# Swapping residues in an antibody Fv against a Paenibacillus CAT RNA-binding domain-containing protein

Target, a CAT RNA-binding domain-containing protein from Paenibacillus: MSDRKINQILSHNTVIVSSSTGTKSILFGRGIGYMKKPGMFVEQADIAEEYLLLPVYHASNVMMKSCV

Starting Fv, with heavy (HC) and light (LC) chains each numbered sequentially: VH: QVKLVESGGGVVQPGRSLRLSCEASGFTSIISQMHWVRQAPGKGLEWVAVIYEIPGIKYYADSVKGRFTISRDNSKNTVFMQMDSLRAEDTAVYYCHRKDFTWDGLFSYWGQGTLVTVSS VL: DIQMTQSPSTLSASVGDRVTITCRASQFIGNLLAWYQQKPGKAPKLLIYKASTLQSGVPSRFSGSGSETHFTLTISSLQPDDVATYYCQETADYPSTFGQGTKVEIK

In silico complex, binder last:
């Protein structure tokens, strides 16, 4: 299990999550959302790509691909 | 004020090509999908293709795979669909359909549709 | 690929009637189902996503229920403005699939 908690399941292969530190991201991975519900954690092995939603100084969020 | 505008429809003979455009304006979401959905005259809705904004991931319906190509021009915020080797069964109104995802919801926007007629 | 079977094909009811439309998925889709309304000559309009979440601006007489493979759209009290064709769509996997549609008419 990862520390990414599901906020929204977009498809079986795409989810929106929050980390334990509150960082929000969108995750892509085969089956990453399959049979999951909001509040559950994603399997680390299912994470193929992660795009972090990062606040910038005085602007709205910016999305940045992270290394997973 | 958000707006989607399709263009590029017309009448063509079988085997010819057309290029559809969907221009998006006024959108601020960074988590989005742009879909093409078609509707043959008097028929139901058929999903055709999608392109994701962030990673450029694309998927196609089996009926169009290998003939249609969805693409994006980042400088103009425009999505295209190149339609090659057109057949009579491709005759339809083509809608662009944008889905903008929020953290716990979604917004859905549709263009007006553009008619493609493939006939001899 | 996931197939969606929608029923009925046509539904005729009186103003004020409770109307129910169903969709069945050929595979598990969780709650990843949307309902659309389309009036003649117009683009479709999203009513419900995630099986039961009502889109902003949609009248509260519309509701969705179901999960896994069996889903319903309910109009609690049919109004003249609800005359339209309704479609379900699975959004669980690609290729995505619409149901065949249900044309709702007033008697």
């Amino acid at each position: 299990m990862s520390d990414r908690k599901i906020n929204q399941i977009l498809s079986h292969n795409t989810v929106i999550v929050s980390s334990s530190t509150g960082t929000k991201s969108i995750l892509f991975g085969r089956g990453i959302g399959y049979m999951k519900k909001p509040g559950m954690f994603v399997e680390q092995a299912d994470i193929a790509e992660e795009y972090l939603l990062l606040p910038v100084y005085h602007a709205s969020n910016v999305m940045m691909k992270s290394c997973v | 004020q958000v707006k989607l505008v399709e263009s590029g429809g017309g009448v063509v003979q079988p085997g010819r090509s057309l290029r559809l455009s969907c221009e998006a304006s006024g959108f601020t979401s960074i988590i989005s999908q742009m879909h093409w959905v078609r509707q043959a005259p008097g028929k139901g809705l058929e999903w055709v293709a999608v392109i994701y904004e962030i990673p450029g991931i694309k998927y196609y319906a089996d009926s169009v795979k290998g003939r249609f190509t969805i693409s994006r021009d980042n400088s103009k915020n425009t999505v295209f669909m190149q339609m090659d080797s057109l057949r009579a069964e491709d005759t339809a109104v083509y809608y662009c359909h944008r889905k903008d995802f929020t953290w716990d919801g979604l917004f859905s926007y549709w263009g007006q549709g553009t008619l493609v007629t493939v006939s001899s | 690929d996931i197939q969606m079977t929608q029923s009925p094909s046509t539904l005729s009811a009186s103003v004020g009637d409770r109307v129910t439309i169903t969709c069945r998925a050929s595979q598990f889709i969780g709650n990843l189902l949307a309902w659309y309304q389309q009036k003649p000559g117009k683009a479709p309009k999203l009513l419900i996503y995630k099986a039961s979440t009502l889109q902003s601006g949609v009248p509260s007489r519309f509701s969705g229920s179901g999960s896994e493979t069996h889903f319903t759209l309910t109009i609690s009290s049919l109004q003249p403005d609800d005359v339209a064709t309704y479609y379900c769509q699975e959004t669980a996997d690609y290729p995505s699939t619409f149901g065949q549609g249900t044309k709702v008419e007033i008697k």

All structures and outcomes here are computed predictions, untested by experiment.

## HC W103S + LC D93Q

HC W103 packs against target I16, K24 and L53, while LC D93 grazes target H12 and N13. Does this variant bind more tightly or more loosely than the starting design?

Prediction: Much more loosely.

No reliable pose emerges, so there are no new contacts to read. Serine plausibly leaves bare a surface that tryptophan covers, but either swap could be responsible. The starting Fv remains the working design.

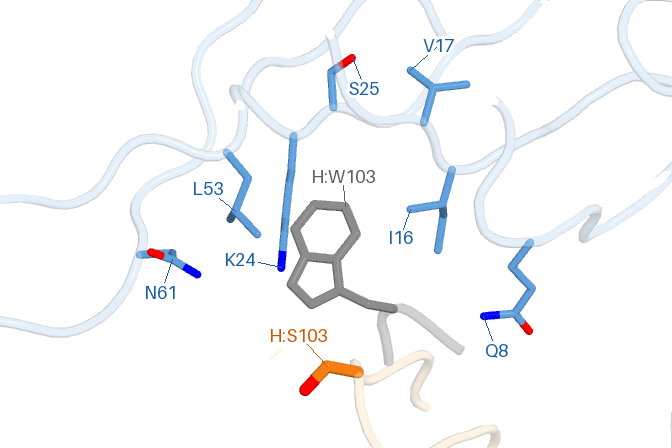
HC W103S laid onto the earlier pose near target I16, K24 and L53, with the old side chain gray, the new one orange and target residues blue. In every panel, a dashed line is a polar contact in that particular model; only those that persist from model to model count as bonds in the text.

## LC D93R

LC D93 sits at the edge of the interface, just reaching target H12 and N13. What does arginine here do to target engagement?

Prediction: Probably much weaker engagement.

Again the complex has no convincing arrangement. A long, positive side chain may fit poorly where a short, negative one sits, even though the original contact is light.

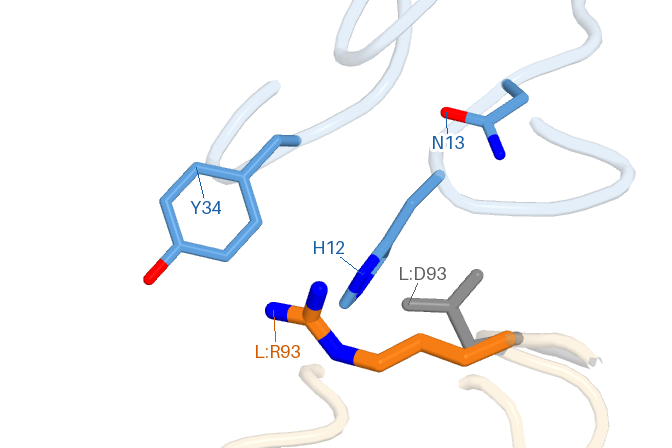
LC D93R laid onto the earlier pose beside target H12, N13 and Y34.

## LC D93G

Glycine removes the side chain that brushes target H12 and N13. Is that favorable or unfavorable for binding?

Prediction: Unfavorable.

LC G93 makes no lasting contact, and the hydrogen bond from LC K50 to target Q8 disappears. Since shrinking the residue also hurts, crowding is unlikely to be the whole story. Aspartate may supply useful polarity or help shape its loop.

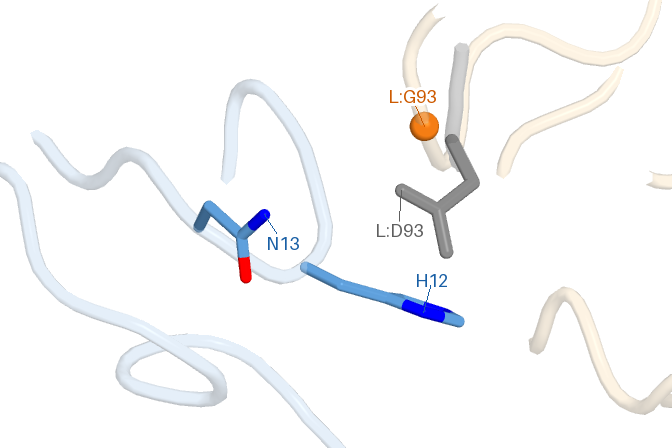
LC D93G beside target H12 and N13.

## LC F28Y

LC F28, in CDR-L1, rests against target Y34 and M35. Is binding lower or higher with tyrosine?

Prediction: Higher.

LC Y28 packs against the same loop residues. The ring preserves the fit, and the hydroxyl may suit a partly exposed site, though no new hydrogen bond from it explains the gain. This variant becomes the working design.

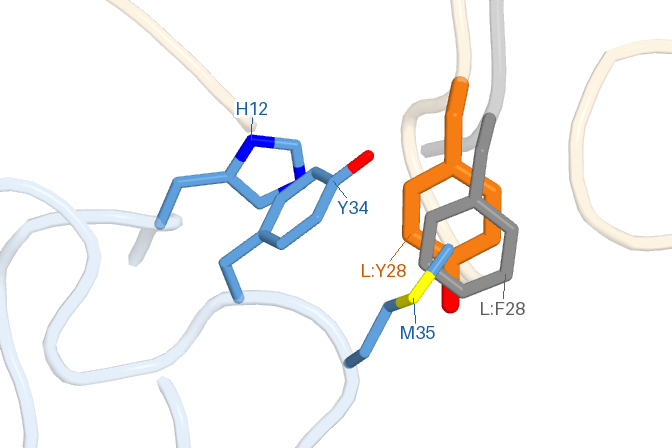
LC F28Y beside target H12, Y34 and M35.

## HC I54L

In the working design, HC I54 of CDR-H2 leans on target M63. Does binding go down when it becomes leucine?

Prediction: Yes, it goes down.

Leucine still reaches M63, but a backbone hydrogen bond that HC W103 makes to target N7 in the working design is lost. Moving the side chain's branch point may nudge how the heavy chain sits, even with size and greasiness unchanged.

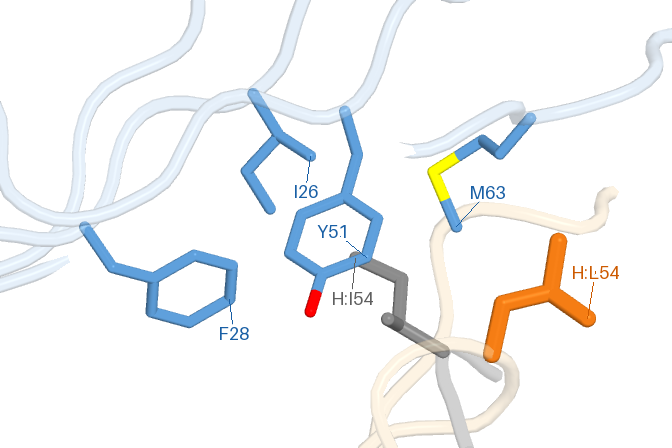
HC I54L among target I26, F28, Y51 and M63.

## HC T102I

HC T102, in CDR-H3, forms a backbone hydrogen bond with target Q8. Does isoleucine weaken or strengthen the association?

Prediction: Neither; it stays about the same.

HC I102 keeps that bond. A main-chain interaction likely has little need for threonine's hydroxyl, and both residues branch close to the backbone. The working design keeps threonine.

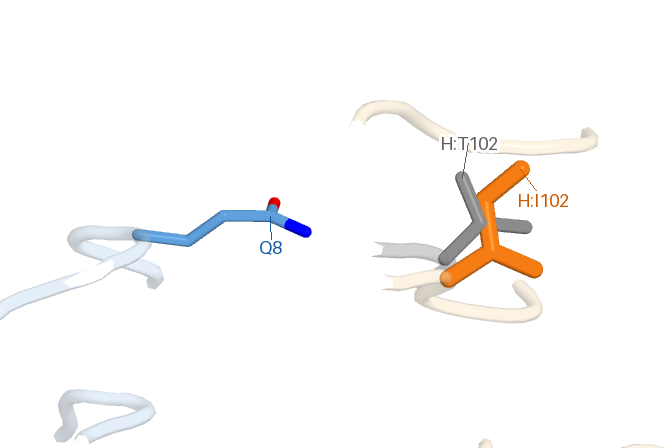
HC T102I beside target Q8.

## HC I54L + HC F101Y

HC I54 touches target M63, and HC F101 covers target L10. Is binding tighter or looser with both swapped?

Prediction: Far looser.

Both new residues keep those partners. However, HC I30 loses its packing with target L53 and V62, and HC W103 loses its backbone bond to N7. The drop exceeds that of HC I54L alone, suggesting that tyrosine adds to the disturbance in this combination.

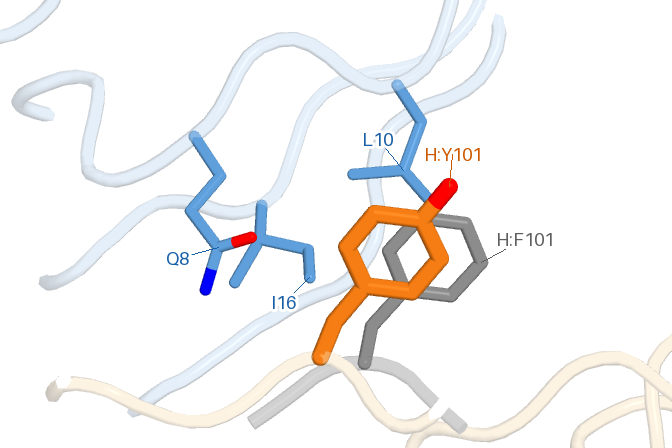
HC F101Y near target Q8, L10 and I16.

## HC W103S + LC D93T

Here HC W103 packs against target N7 and K24 and makes a backbone hydrogen bond to N7. LC D93 skims target H12 and N13. What happens to engagement when both change?

Prediction: It probably becomes much weaker.

HC S103 has no stable contact, and LC T93 only brushes H12. LC Y28 gains packing and a backbone hydrogen bond with H12, without making up the loss. Removing the large indole ring is a likely cause, but swaps at LC 93 can hurt on their own too.

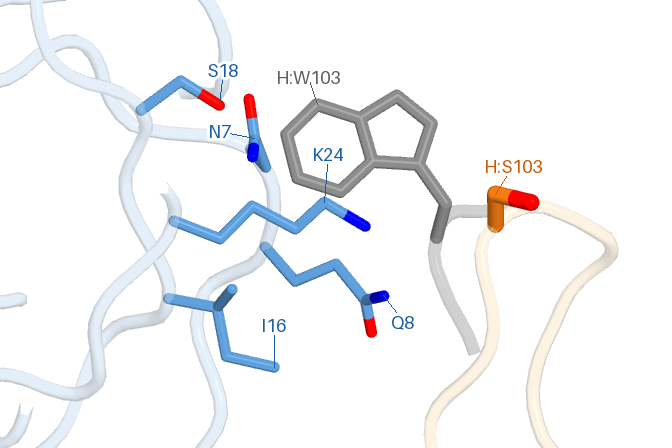
HC W103S near target N7, Q8, I16, S18 and K24.

## HC I31T + LC G30T

HC I31 sits against target I16, L53 and M63, while LC G30 lies just within reach of target H12. Are threonines at these positions favorable or unfavorable?

Prediction: Strongly unfavorable.

The variant has no dependable pose. One swap brings a hydroxyl to a hydrophobic patch, and the other restricts a backbone that may need glycine's flexibility. Either could account for the result.

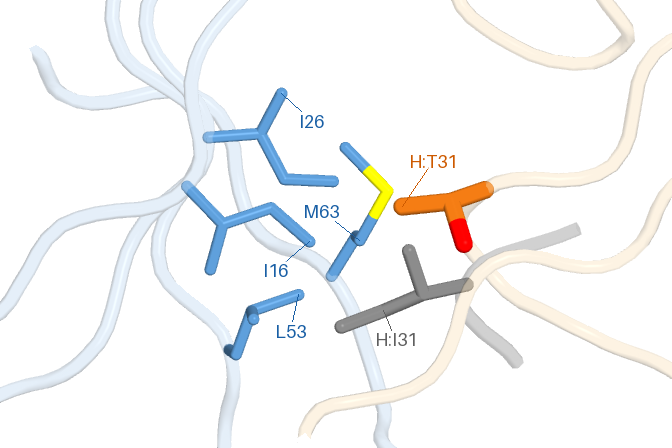
HC I31T near target I16, I26, L53 and M63.

## LC D93Y

Tyrosine puts an aromatic ring where LC D93 lightly touches target H12 and N13. Is binding lower or higher afterward?

Prediction: Much lower.

LC Y93 packs against H12 and hydrogen bonds to it, but the pose shifts. HC I31 loses contact with target L53, and HC W103 loses its backbone bond to N7. The local gain seems to come at the expense of the heavy chain's fit.

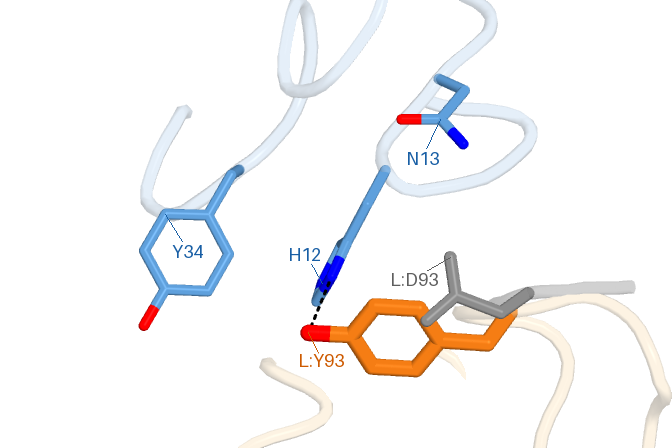
LC D93Y beside target H12, N13 and Y34.

## LC I29K

LC I29 has only a glancing contact with target H12. Does lysine bring binding down?

Prediction: Yes, it falls.

Lysine also scarcely reaches H12. LC D93 gains a hydrogen bond to that histidine, while the backbone bond between HC W103 and target N7 goes. A hydrophobic residue here commonly anchors CDR-L1 from within, so a charge may unsettle the loop.

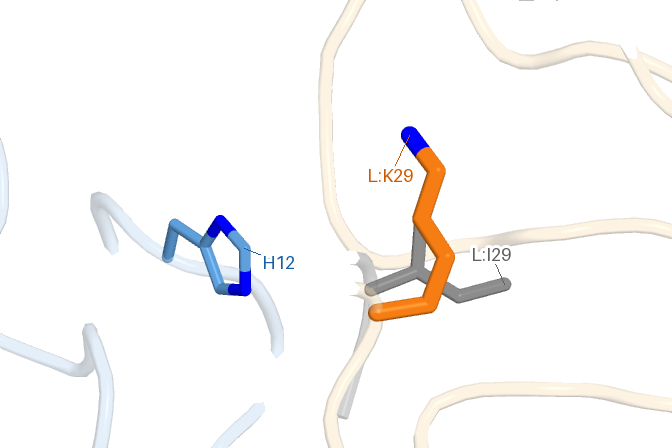
LC I29K near target H12.

## LC Y28H + LC A92N

LC Y28 packs against target Y34 and M35. LC A92 nestles against target H12, with a hydrogen bond joining their backbones. Does this pair weaken or strengthen the association?

Prediction: It weakens it greatly.

No trustworthy pose is found. Histidine offers a smaller, more polar ring, and asparagine may crowd the close approach to H12. Their effects cannot be separated here.

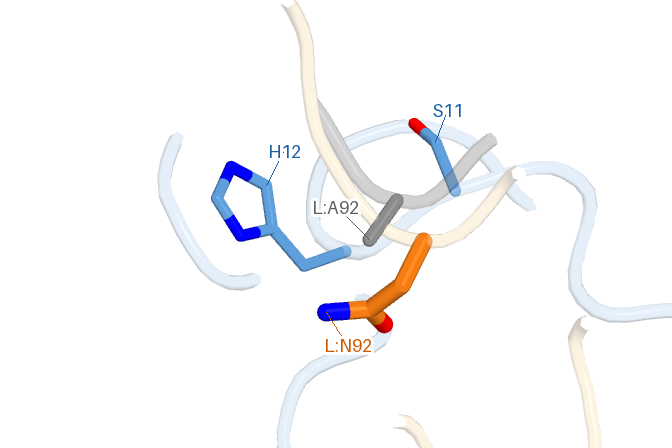
LC A92N near target S11 and H12.

## HC S29Y + HC F101Y

HC S29 has no consistent contact with the target, and HC F101 lies on target L10. With tyrosine at both, does the Fv bind more tightly or more loosely than the working design?

Prediction: More tightly.

HC Y29 makes a backbone hydrogen bond to target N61, and HC Y101 stays on L10. HC W103 gains a backbone bond to Q8, and HC E53 reaches M63. HC I30 trades N61 and V62 for I16, which HC I31 leaves.

The heavy-chain loops appear to settle into a better fit. Neither swap can take sole credit, particularly as HC F101Y fares badly alongside HC I54L. Both join LC F28Y in the working design.

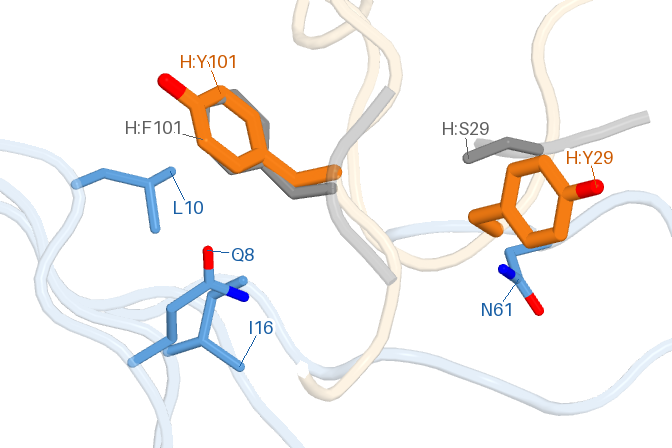
HC S29Y + HC F101Y with target Q8, L10, I16 and N61.

## LC D93Y + LC Y94F

LC D93 now hydrogen bonds to target N13, while LC Y94 has no regular partner on the target. What do these swaps mean for engagement?

Prediction: Probably weaker engagement.

LC Y93 exchanges the N13 bond for packing and a hydrogen bond with H12, and LC F94 remains unengaged. HC Y52 gains a hydrogen bond to target T14. The earlier result for LC D93Y alone makes it the likelier cause, though LC Y94F may also matter.

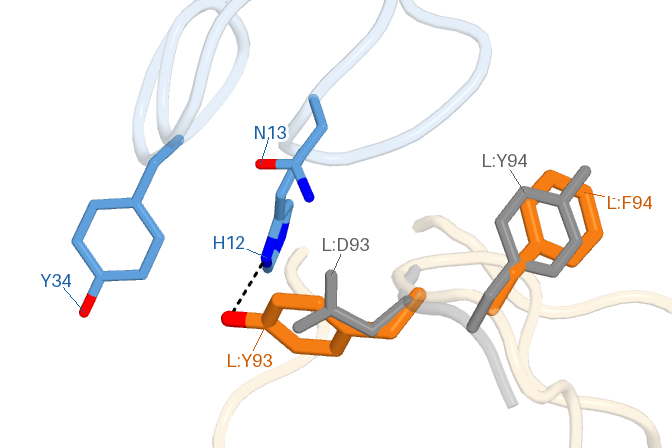
LC D93Y + LC Y94F near target H12, N13 and Y34.

## HC Y52F + LC Y28F

HC Y52 packs against target F28, and LC Y28 against target Y34 and M35. Is removing both hydroxyls favorable or unfavorable?

Prediction: Unfavorable.

Both rings keep their partners, but other contacts rearrange. HC P55 picks up target F28 and Y51, and HC W103 reaches V17. Meanwhile HC I30 leaves target I16, HC E53 leaves M63 and HC I54 leaves F28. Undoing the helpful LC F28Y swap may explain the decline, so the effect of HC Y52F remains uncertain.

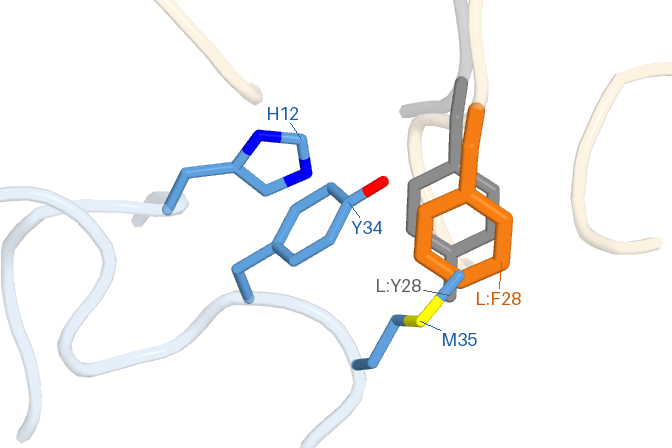
LC Y28F beside target H12, Y34 and M35.

## LC Y28A

Alanine strips away the ring that LC Y28 lays against target Y34 and M35. Is binding lower or higher?

Prediction: Lower.

LC A28 only grazes H12 and Y34 and no longer reaches M35. The hydrogen bond from LC D93 moves from target N13 to H12. A methyl group is probably too small to cover this patch.

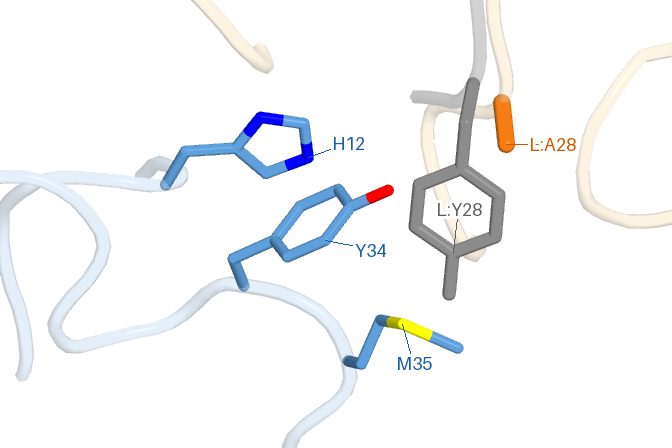
LC Y28A near target H12, Y34 and M35.

## What this target wants from a binder

The best design carries HC S29Y + HC F101Y + LC F28Y. It is predicted to bind far better than the starting Fv, with moderate confidence in the modelled interface.

Final sequence: VH: QVKLVESGGGVVQPGRSLRLSCEASGFTYIISQMHWVRQAPGKGLEWVAVIYEIPGIKYYADSVKGRFTISRDNSKNTVFMQMDSLRAEDTAVYYCHRKDYTWDGLFSYWGQGTLVTVSS VL: DIQMTQSPSTLSASVGDRVTITCRASQYIGNLLAWYQQKPGKAPKLLIYKASTLQSGVPSRFSGSGSETHFTLTISSLQPDDVATYYCQETADYPSTFGQGTKVEIK

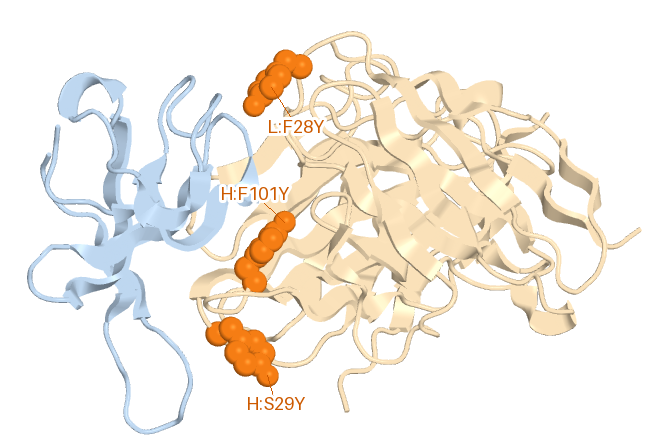
The final complex, with the target pale blue, the binder pale orange and side chains that differ from the start as orange spheres.

The predictions favor hydrophobic cover over the target's strands. HC I30 and I31 share the patch formed by target I16, I26, L53 and M63, while HC Y52, I54 and I57 gather around target F28. At HC 54, isoleucine is preferred to leucine.

In CDR-H3, they favor an aromatic ring at HC 101 over target L10, and tryptophan at HC 103 against N7, I16, S18 and K24, although that tryptophan is never swapped alone. HC 102 bonds to Q8 through its backbone and accepts threonine or isoleucine. Tyrosines at HC 29 and 101 are supported only as a pair.

On the light chain, the modelled preference is tyrosine at LC 28 against target Y34 and M35, and aspartate at LC 93 beside N13. LC L32 covers target I9 and S11, and the small LC A92 sits backbone to backbone with H12.

The predictions argue against replacing LC D93, charging LC 29 or shrinking the contact aromatics. They also discourage chasing extra contacts with target H12, since every variant that gains one is predicted to bind worse overall.